# Substitutions in a nanobody against a DUF3568 family protein

The target is a DUF3568 family protein from the Bacteroidota/Chlorobiota group.

Target sequence: MKYLVRLSFAVLLFLPFINGCQPIVSENENNWITYEVRDGLDYNEAWRVVVDALLTRGYQFETLSKDDGYMKSEWLHETVESQGVEIRTRISVKFTYGRRTVRVKVDEDYLIGYKEPGVDIPRVADLKVELRDRLL

Starting nanobody, numbered sequentially rather than by an antibody scheme: QVQLVESGGGLVRPGGSLRLSCAASGSSYPNIHIGWYRQAPGKQRELVARISHLSKVVYADSVKGRFTISRDNAKNAVYLQMNSLKPEDTAVYYCNAVLQLHKIHYYWGQGTQVTVSS

All structures and binding outcomes described here are computed predictions, not experimental measurements.

## Step 1: Y106F

In CDR3, binder Tyr106 rests against target Gln60 and hydrogen-bonds to the backbone of target Phe61. Y106F is predicted to weaken binding greatly and is discarded. The variant cannot be placed reliably on the target. Only the hydroxyl is removed, which suggests that this group helps anchor the starting design.

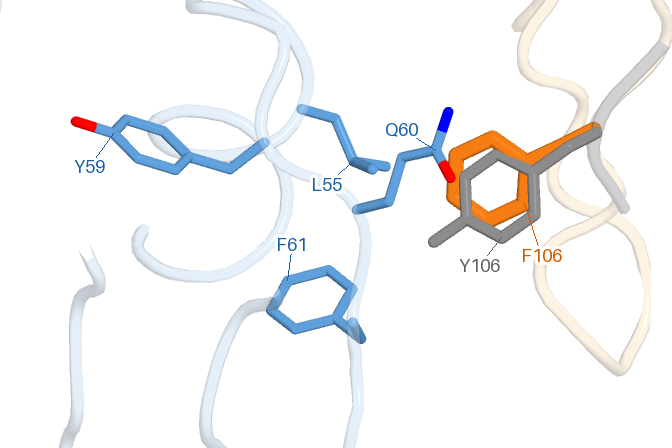
Y106F overlaid on the earlier pose near target Leu55, Tyr59, Gln60 and Phe61, with the old side chain gray, the new one orange and target residues blue. In every panel, a dashed line is a polar contact in that particular model; only those that persist from model to model count as bonds in the text.

## Step 2: V98P

Binder Val98, in CDR3, lies against target Leu55. The V98P variant is predicted to bind far worse and is dropped. No dependable complex emerges. Proline lacks a backbone NH and restricts the chain, so it may distort the base of the loop.

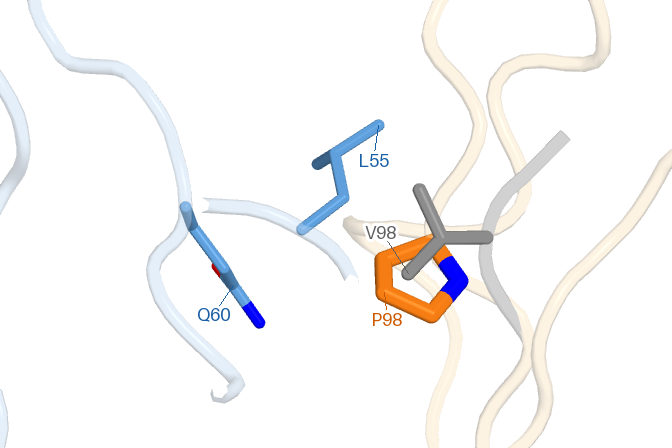
V98P overlaid on the earlier pose, with target Leu55 and Gln60.

## Step 3: K56R, V98I and H102D

Binder Lys56 in CDR2 touches target Thr56; in CDR3, Val98 touches target Leu55 and His102 has no stable partner. Following K56R, V98I and H102D, the nanobody is expected to bind much more weakly, and the set is rejected. Its placement is uncertain. Isoleucine might crowd target Leu55, but this step does not separate the three effects.

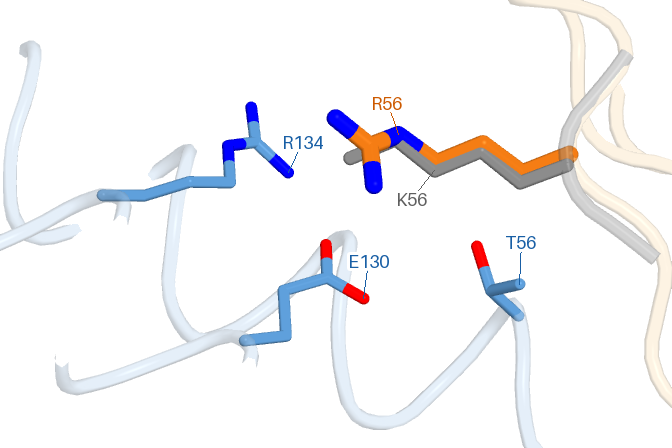
K56R with target Thr56, Glu130 and Arg134.

## Step 4: S52Q

Binder Ser52, in CDR2, sits against target Thr56. S52Q is a large loss for predicted binding and is not kept. The bound arrangement is unresolved, although glutamine may be too long for the space beside the target helix.

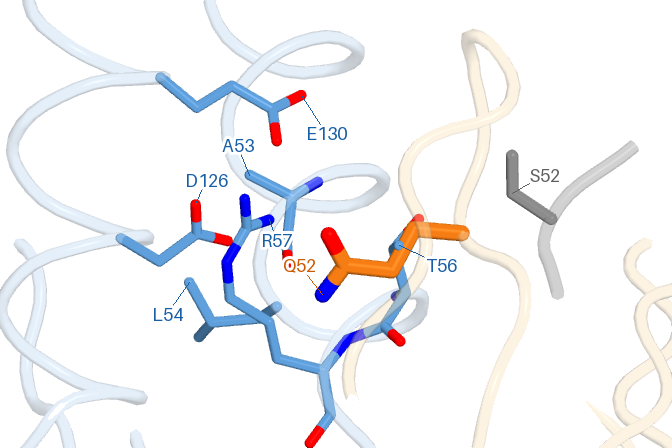
S52Q overlaid on the earlier pose, with target residues including Thr56, Arg57, Asp126 and Glu130.

## Step 5: S52D, K56R and V58F

The binder's CDR2 residues Ser52, Lys56 and Val58 all touch target Thr56, and Val58 also meets target Arg57. With S52D, K56R and V58F, modelled recognition of the target is poorer, so the starting design stays. Without a trustworthy bound structure, contacts cannot explain the decline.

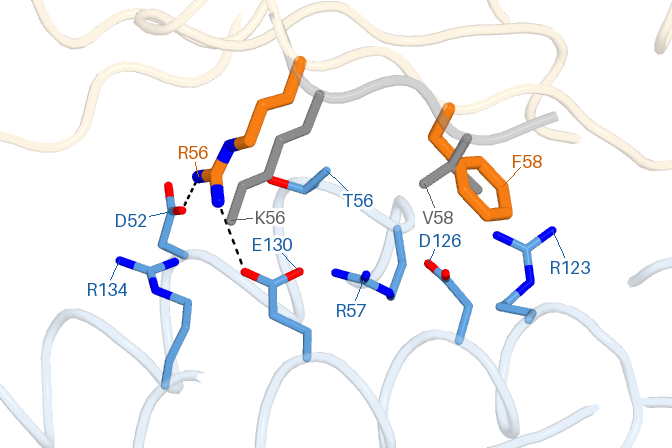
K56R and V58F with target residues including Thr56, Arg57, Asp126 and Glu130.

## Step 6: R50S, K56R and V58F

Here K56R and V58F accompany R50S. Binder Arg50, also in CDR2, hydrogen-bonds to the backbone of target Leu55 and touches target Thr56 and Gly58. Against the best design so far, the predicted advantage goes to the variant, and all three substitutions are carried forward.

Ser50 hydrogen-bonds to the backbone of target Thr56. Arg56 forms a salt bridge with target Glu130, while lying against the like-charged target Arg134. Phe58 retains valine's partners and reaches target Arg123 and Asp126. Binder Leu47 gains contact with target Arg57, whereas binder Tyr37, Ser52 and Asp61 lose contacts with target Gly58, Thr56 and Val80, respectively. A small residue at position 50 may let the two larger ones settle against the target helices, though none can be credited alone.

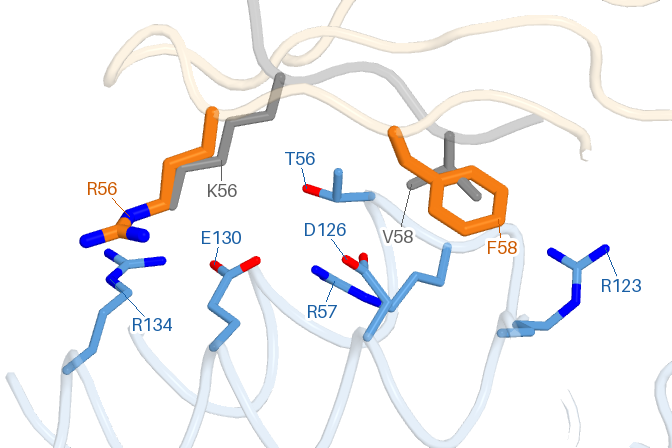
K56R and V58F with target Thr56, Arg57, Arg123, Asp126, Glu130 and Arg134.

## Step 7: I34L

Binder Ile34, in CDR1, has no persistent target contact. I34L strengthens predicted binding and is retained. Leucine makes no stable contact either. Binder Asp61 gains a hydrogen bond to the backbone of target Ser82, and Tyr106 loses its packing with target Gln60. The benefit is probably indirect, perhaps through the nanobody's internal packing.

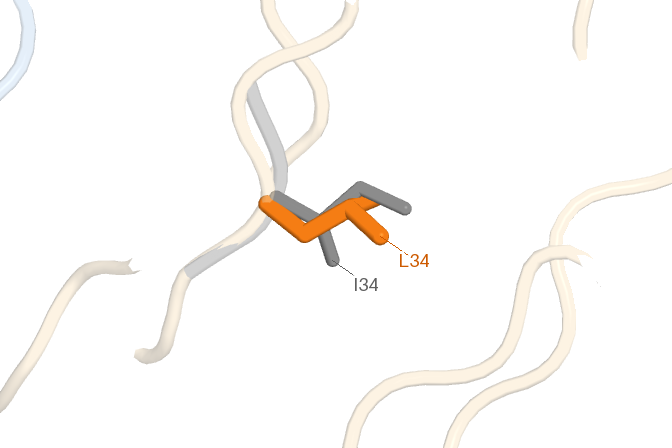
I34L, with no target residue close enough to draw.

## Step 8: L54G

Binder Leu54, in CDR2, only grazes target Arg134. The L54G variant is predicted to bind about as well and is not adopted. Glycine has no lasting contact; Tyr106 regains target Gln60, and Arg56 loses packing against target Glu130. The leucine side chain seems to contribute little.

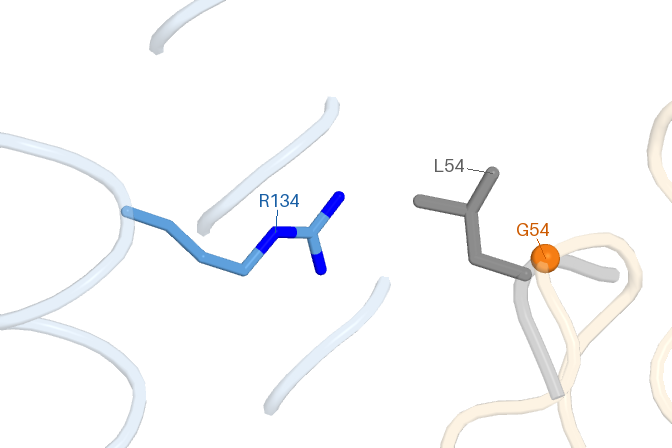
L54G with target Arg134.

## Step 9: I104V

In CDR3, binder Ile104 nestles against target Leu55, Phe61 and Leu64. Following I104V, the nanobody is expected to bind more weakly, so isoleucine stays. Valine merely brushes target Val51, Leu55 and Leu64. One carbon smaller, it probably covers this hydrophobic patch less completely.

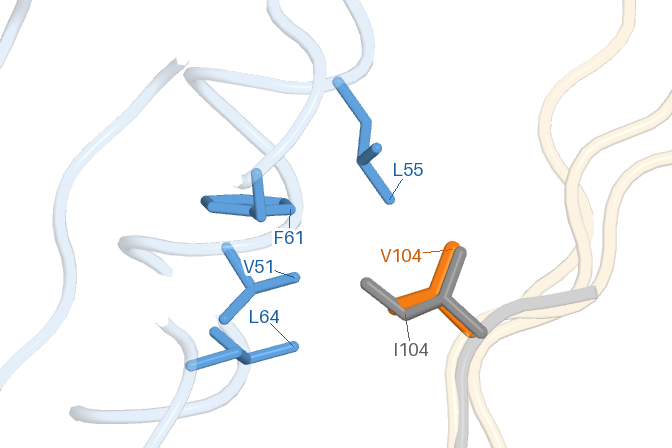
I104V with target Val51, Leu55, Phe61 and Leu64.

## Step 10: Q100V

Binder Gln100, in CDR3, touches target Val51 and hydrogen-bonds to target Asp52. Q100V is a gain for predicted binding and is carried forward. Valine lies against target Arg48, Tyr106 recovers contact with target Gln60, and Asp61 loses its bond to target Ser82. A compact nonpolar side chain may cost less to immobilize and strip of water than glutamine, outweighing the lost hydrogen bonds.

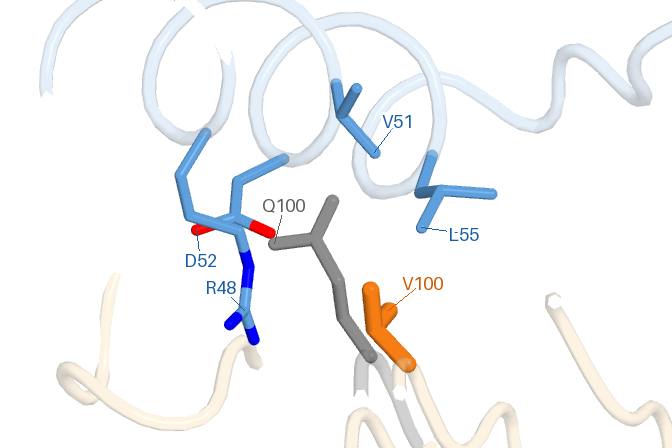
Q100V with target Arg48, Val51, Asp52 and Leu55.

## Step 11: H33S

In CDR1, binder His33 hydrogen-bonds to target Asp52 and presses against both it and target Leu55. In the H33S variant, computed recognition is far poorer, and histidine is kept. Serine holds no stable contact with the target. Although polar, it is probably too short to replace either the bond or the ring's packing.

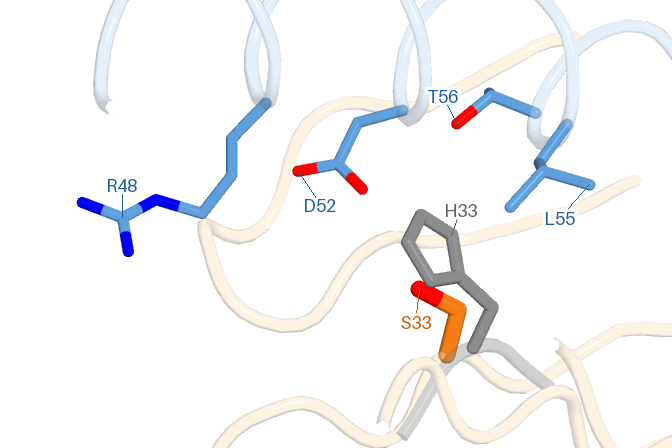
H33S with target Arg48, Asp52, Leu55 and Thr56.

## Step 12: S50R, H53S and Y106N

Binder Ser50 bonds to the backbone of target Thr56, His53 in CDR2 skims target Arg48 and Asp52, and Tyr106 touches target Gln60. Against S50R, H53S and Y106N together, the best design so far holds a large predicted advantage and stays. The variant has no reliable placement. Losing Tyr106 is a plausible cause given step 1, but the other substitutions may contribute.

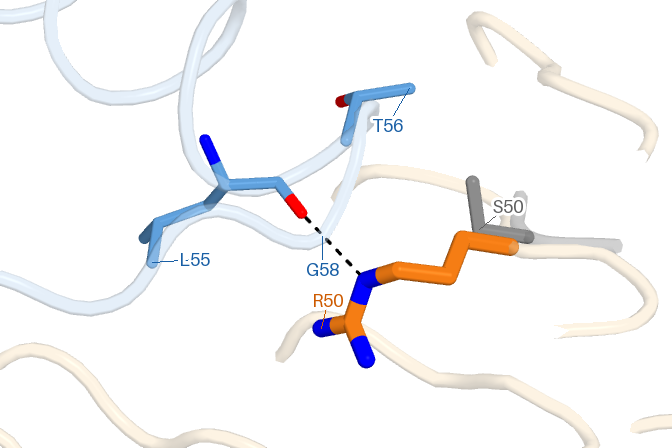
S50R with target Leu55, Thr56 and Gly58.

## Step 13: S52D

Binder Ser52 now makes only marginal contact with target Thr56. S52D leaves predicted binding essentially unchanged and is not adopted. Aspartate touches that threonine just as lightly, and Arg56 loses its salt bridge with target Glu130. The contrast with S52Q could reflect aspartate's shorter length, although the surrounding design also differs.

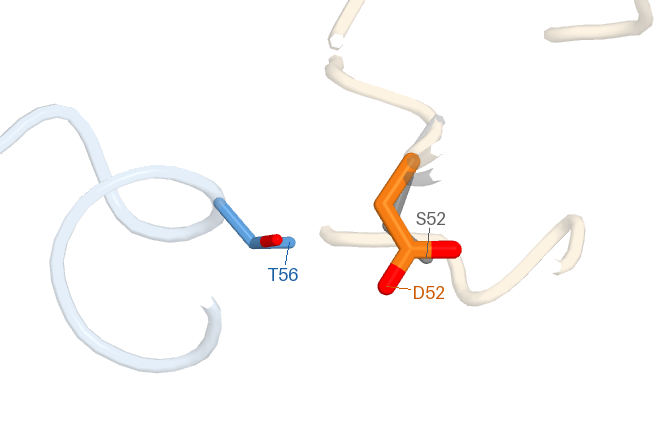
S52D with target Thr56.

## Step 14: H102D

Binder His102, in CDR3, has no regular partner on the target. The H102D variant is expected to bind about as well, and histidine remains. Aspartate likewise finds no partner, which probably explains why the added charge is tolerated.

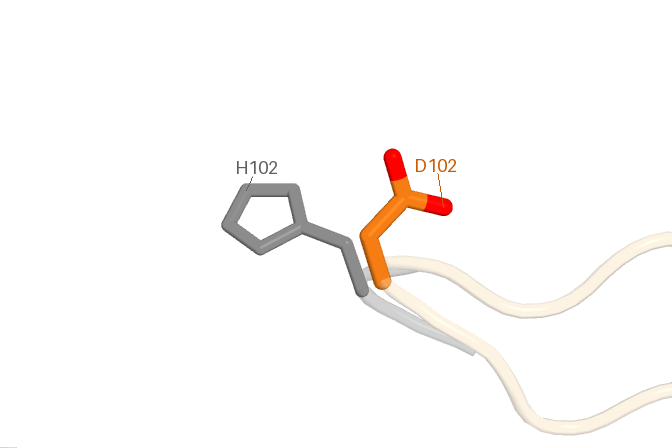
H102D, with no target residue near enough to show.

## Step 15: S50R, L54S and F58Y

In CDR2, binder Ser50 bonds to the backbone of target Thr56, Leu54 grazes target Arg134, and Phe58 contacts target Thr56, Arg57, Arg123 and Asp126. Following S50R, L54S and F58Y, modelled binding is weaker, and the set is discarded.

Arg50 bonds to the backbone of target Leu55 and touches target Thr56, Ser54 has no stable contact, and Tyr58 keeps phenylalanine's partners. Since position 54 tolerates glycine, the bulkier arginine or the added tyrosine hydroxyl is the likelier cause, but neither is tested alone.

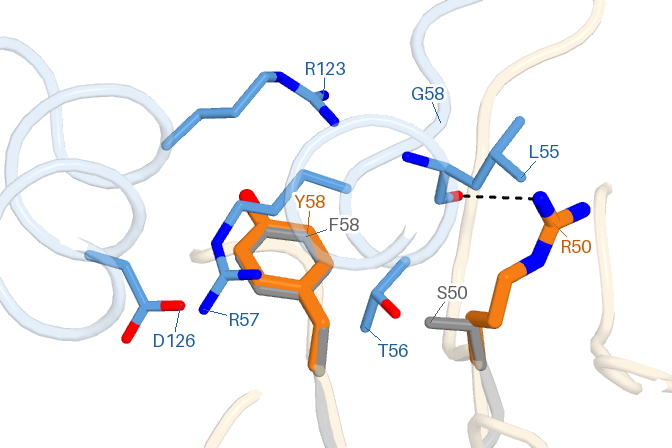
F58Y and S50R with target Leu55, Thr56, Arg57, Gly58, Arg123 and Asp126.

## Step 16: H33S, R56Q and V100Y

Binder His33 engages target Asp52 and Leu55, Arg56 pairs with target Glu130, and Val100 touches target Arg48. Together, H33S, R56Q and V100Y are a large loss for predicted binding and are rejected. No credible complex is obtained. H33S is very damaging alone and could account for this, leaving the other two effects unknown.

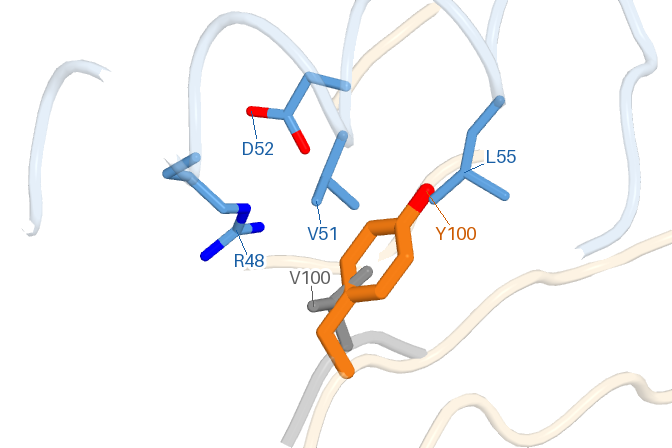
V100Y overlaid on the earlier pose, with target Arg48, Val51, Asp52 and Leu55.

## Step 17: I32Y

Binder Ile32, in CDR1, does not steadily touch the target. In the I32Y variant, predicted recognition is poorer, so isoleucine stays. Tyrosine also lacks a stable contact. Val100 gains target Val51 and Tyr106 bonds to the backbone of target Phe61, but Ile104 loses target Leu55. The larger ring may shift CDR3 on the hydrophobic patch.

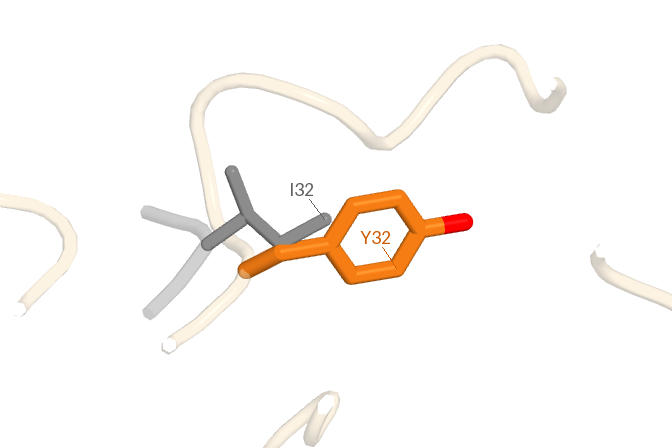
I32Y, with no target residue within drawing distance.

## Step 18: R56S

Binder Arg56 forms a salt bridge with target Glu130 and lies against target Arg134. Compared with R56S, the best design so far has the predicted advantage and is kept. Serine still hydrogen-bonds to target Glu130, but both the charge pairing and the packing are gone. Because step 13 loses the salt bridge at no evident cost, arginine's packing may matter alongside its charge.

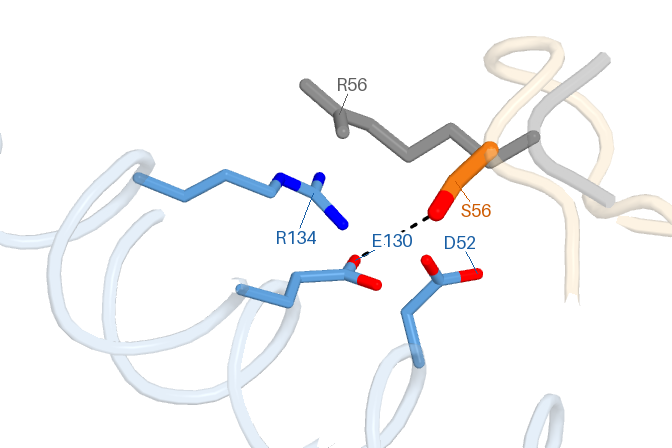
R56S with target Asp52, Glu130 and Arg134.

## The design with I34L, R50S, K56R, V58F and Q100V

The best design overall is the one reached in step 10. It is predicted to bind far better than the starting nanobody, with moderate confidence in the modelled interface.

Final sequence: QVQLVESGGGLVRPGGSLRLSCAASGSSYPNIHLGWYRQAPGKQRELVASISHLSRVFYADSVKGRFTISRDNAKNAVYLQMNSLKPEDTAVYYCNAVLVLHKIHYYWGQGTQVTVSS

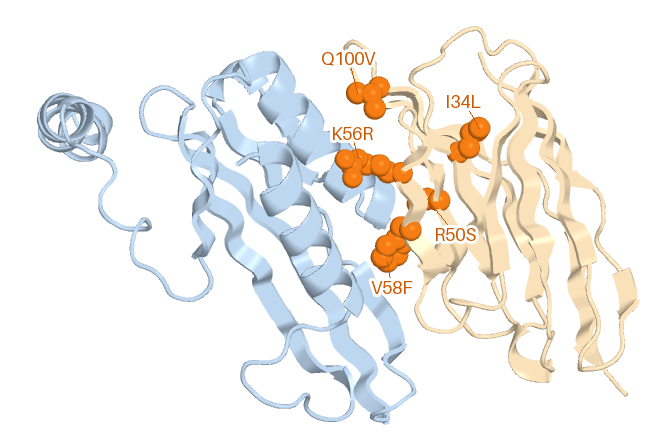
The whole final complex, with the target pale blue, the binder pale orange and side chains that differ from the start as orange spheres.

Around target Asp52 and Leu55, the predictions favor a hydrogen-bonding ring flanked by nonpolar side chains. Binder His33 supplies the ring, Val98 meets target Leu55, and Ile104 covers target Leu55, Phe61 and Leu64. Valine is preferred to glutamine at binder position 100, beside target Arg48, and tyrosine is favored at 106, beside target Gln60.

In CDR2, they favor a combination: small, polar Ser50 at the target backbone, long, cationic Arg56 toward target Glu130, and aromatic Phe58 against target Thr56, Arg57, Arg123 and Asp126. Binder Leu34 appears to help indirectly, while positions 54 and 102 tolerate the single substitutions tried.

The predictions argue against shortening the binder's side chains at 33, 56 or 104, removing the hydroxyl at 106, or introducing proline at 98, glutamine at 52 or tyrosine at 32.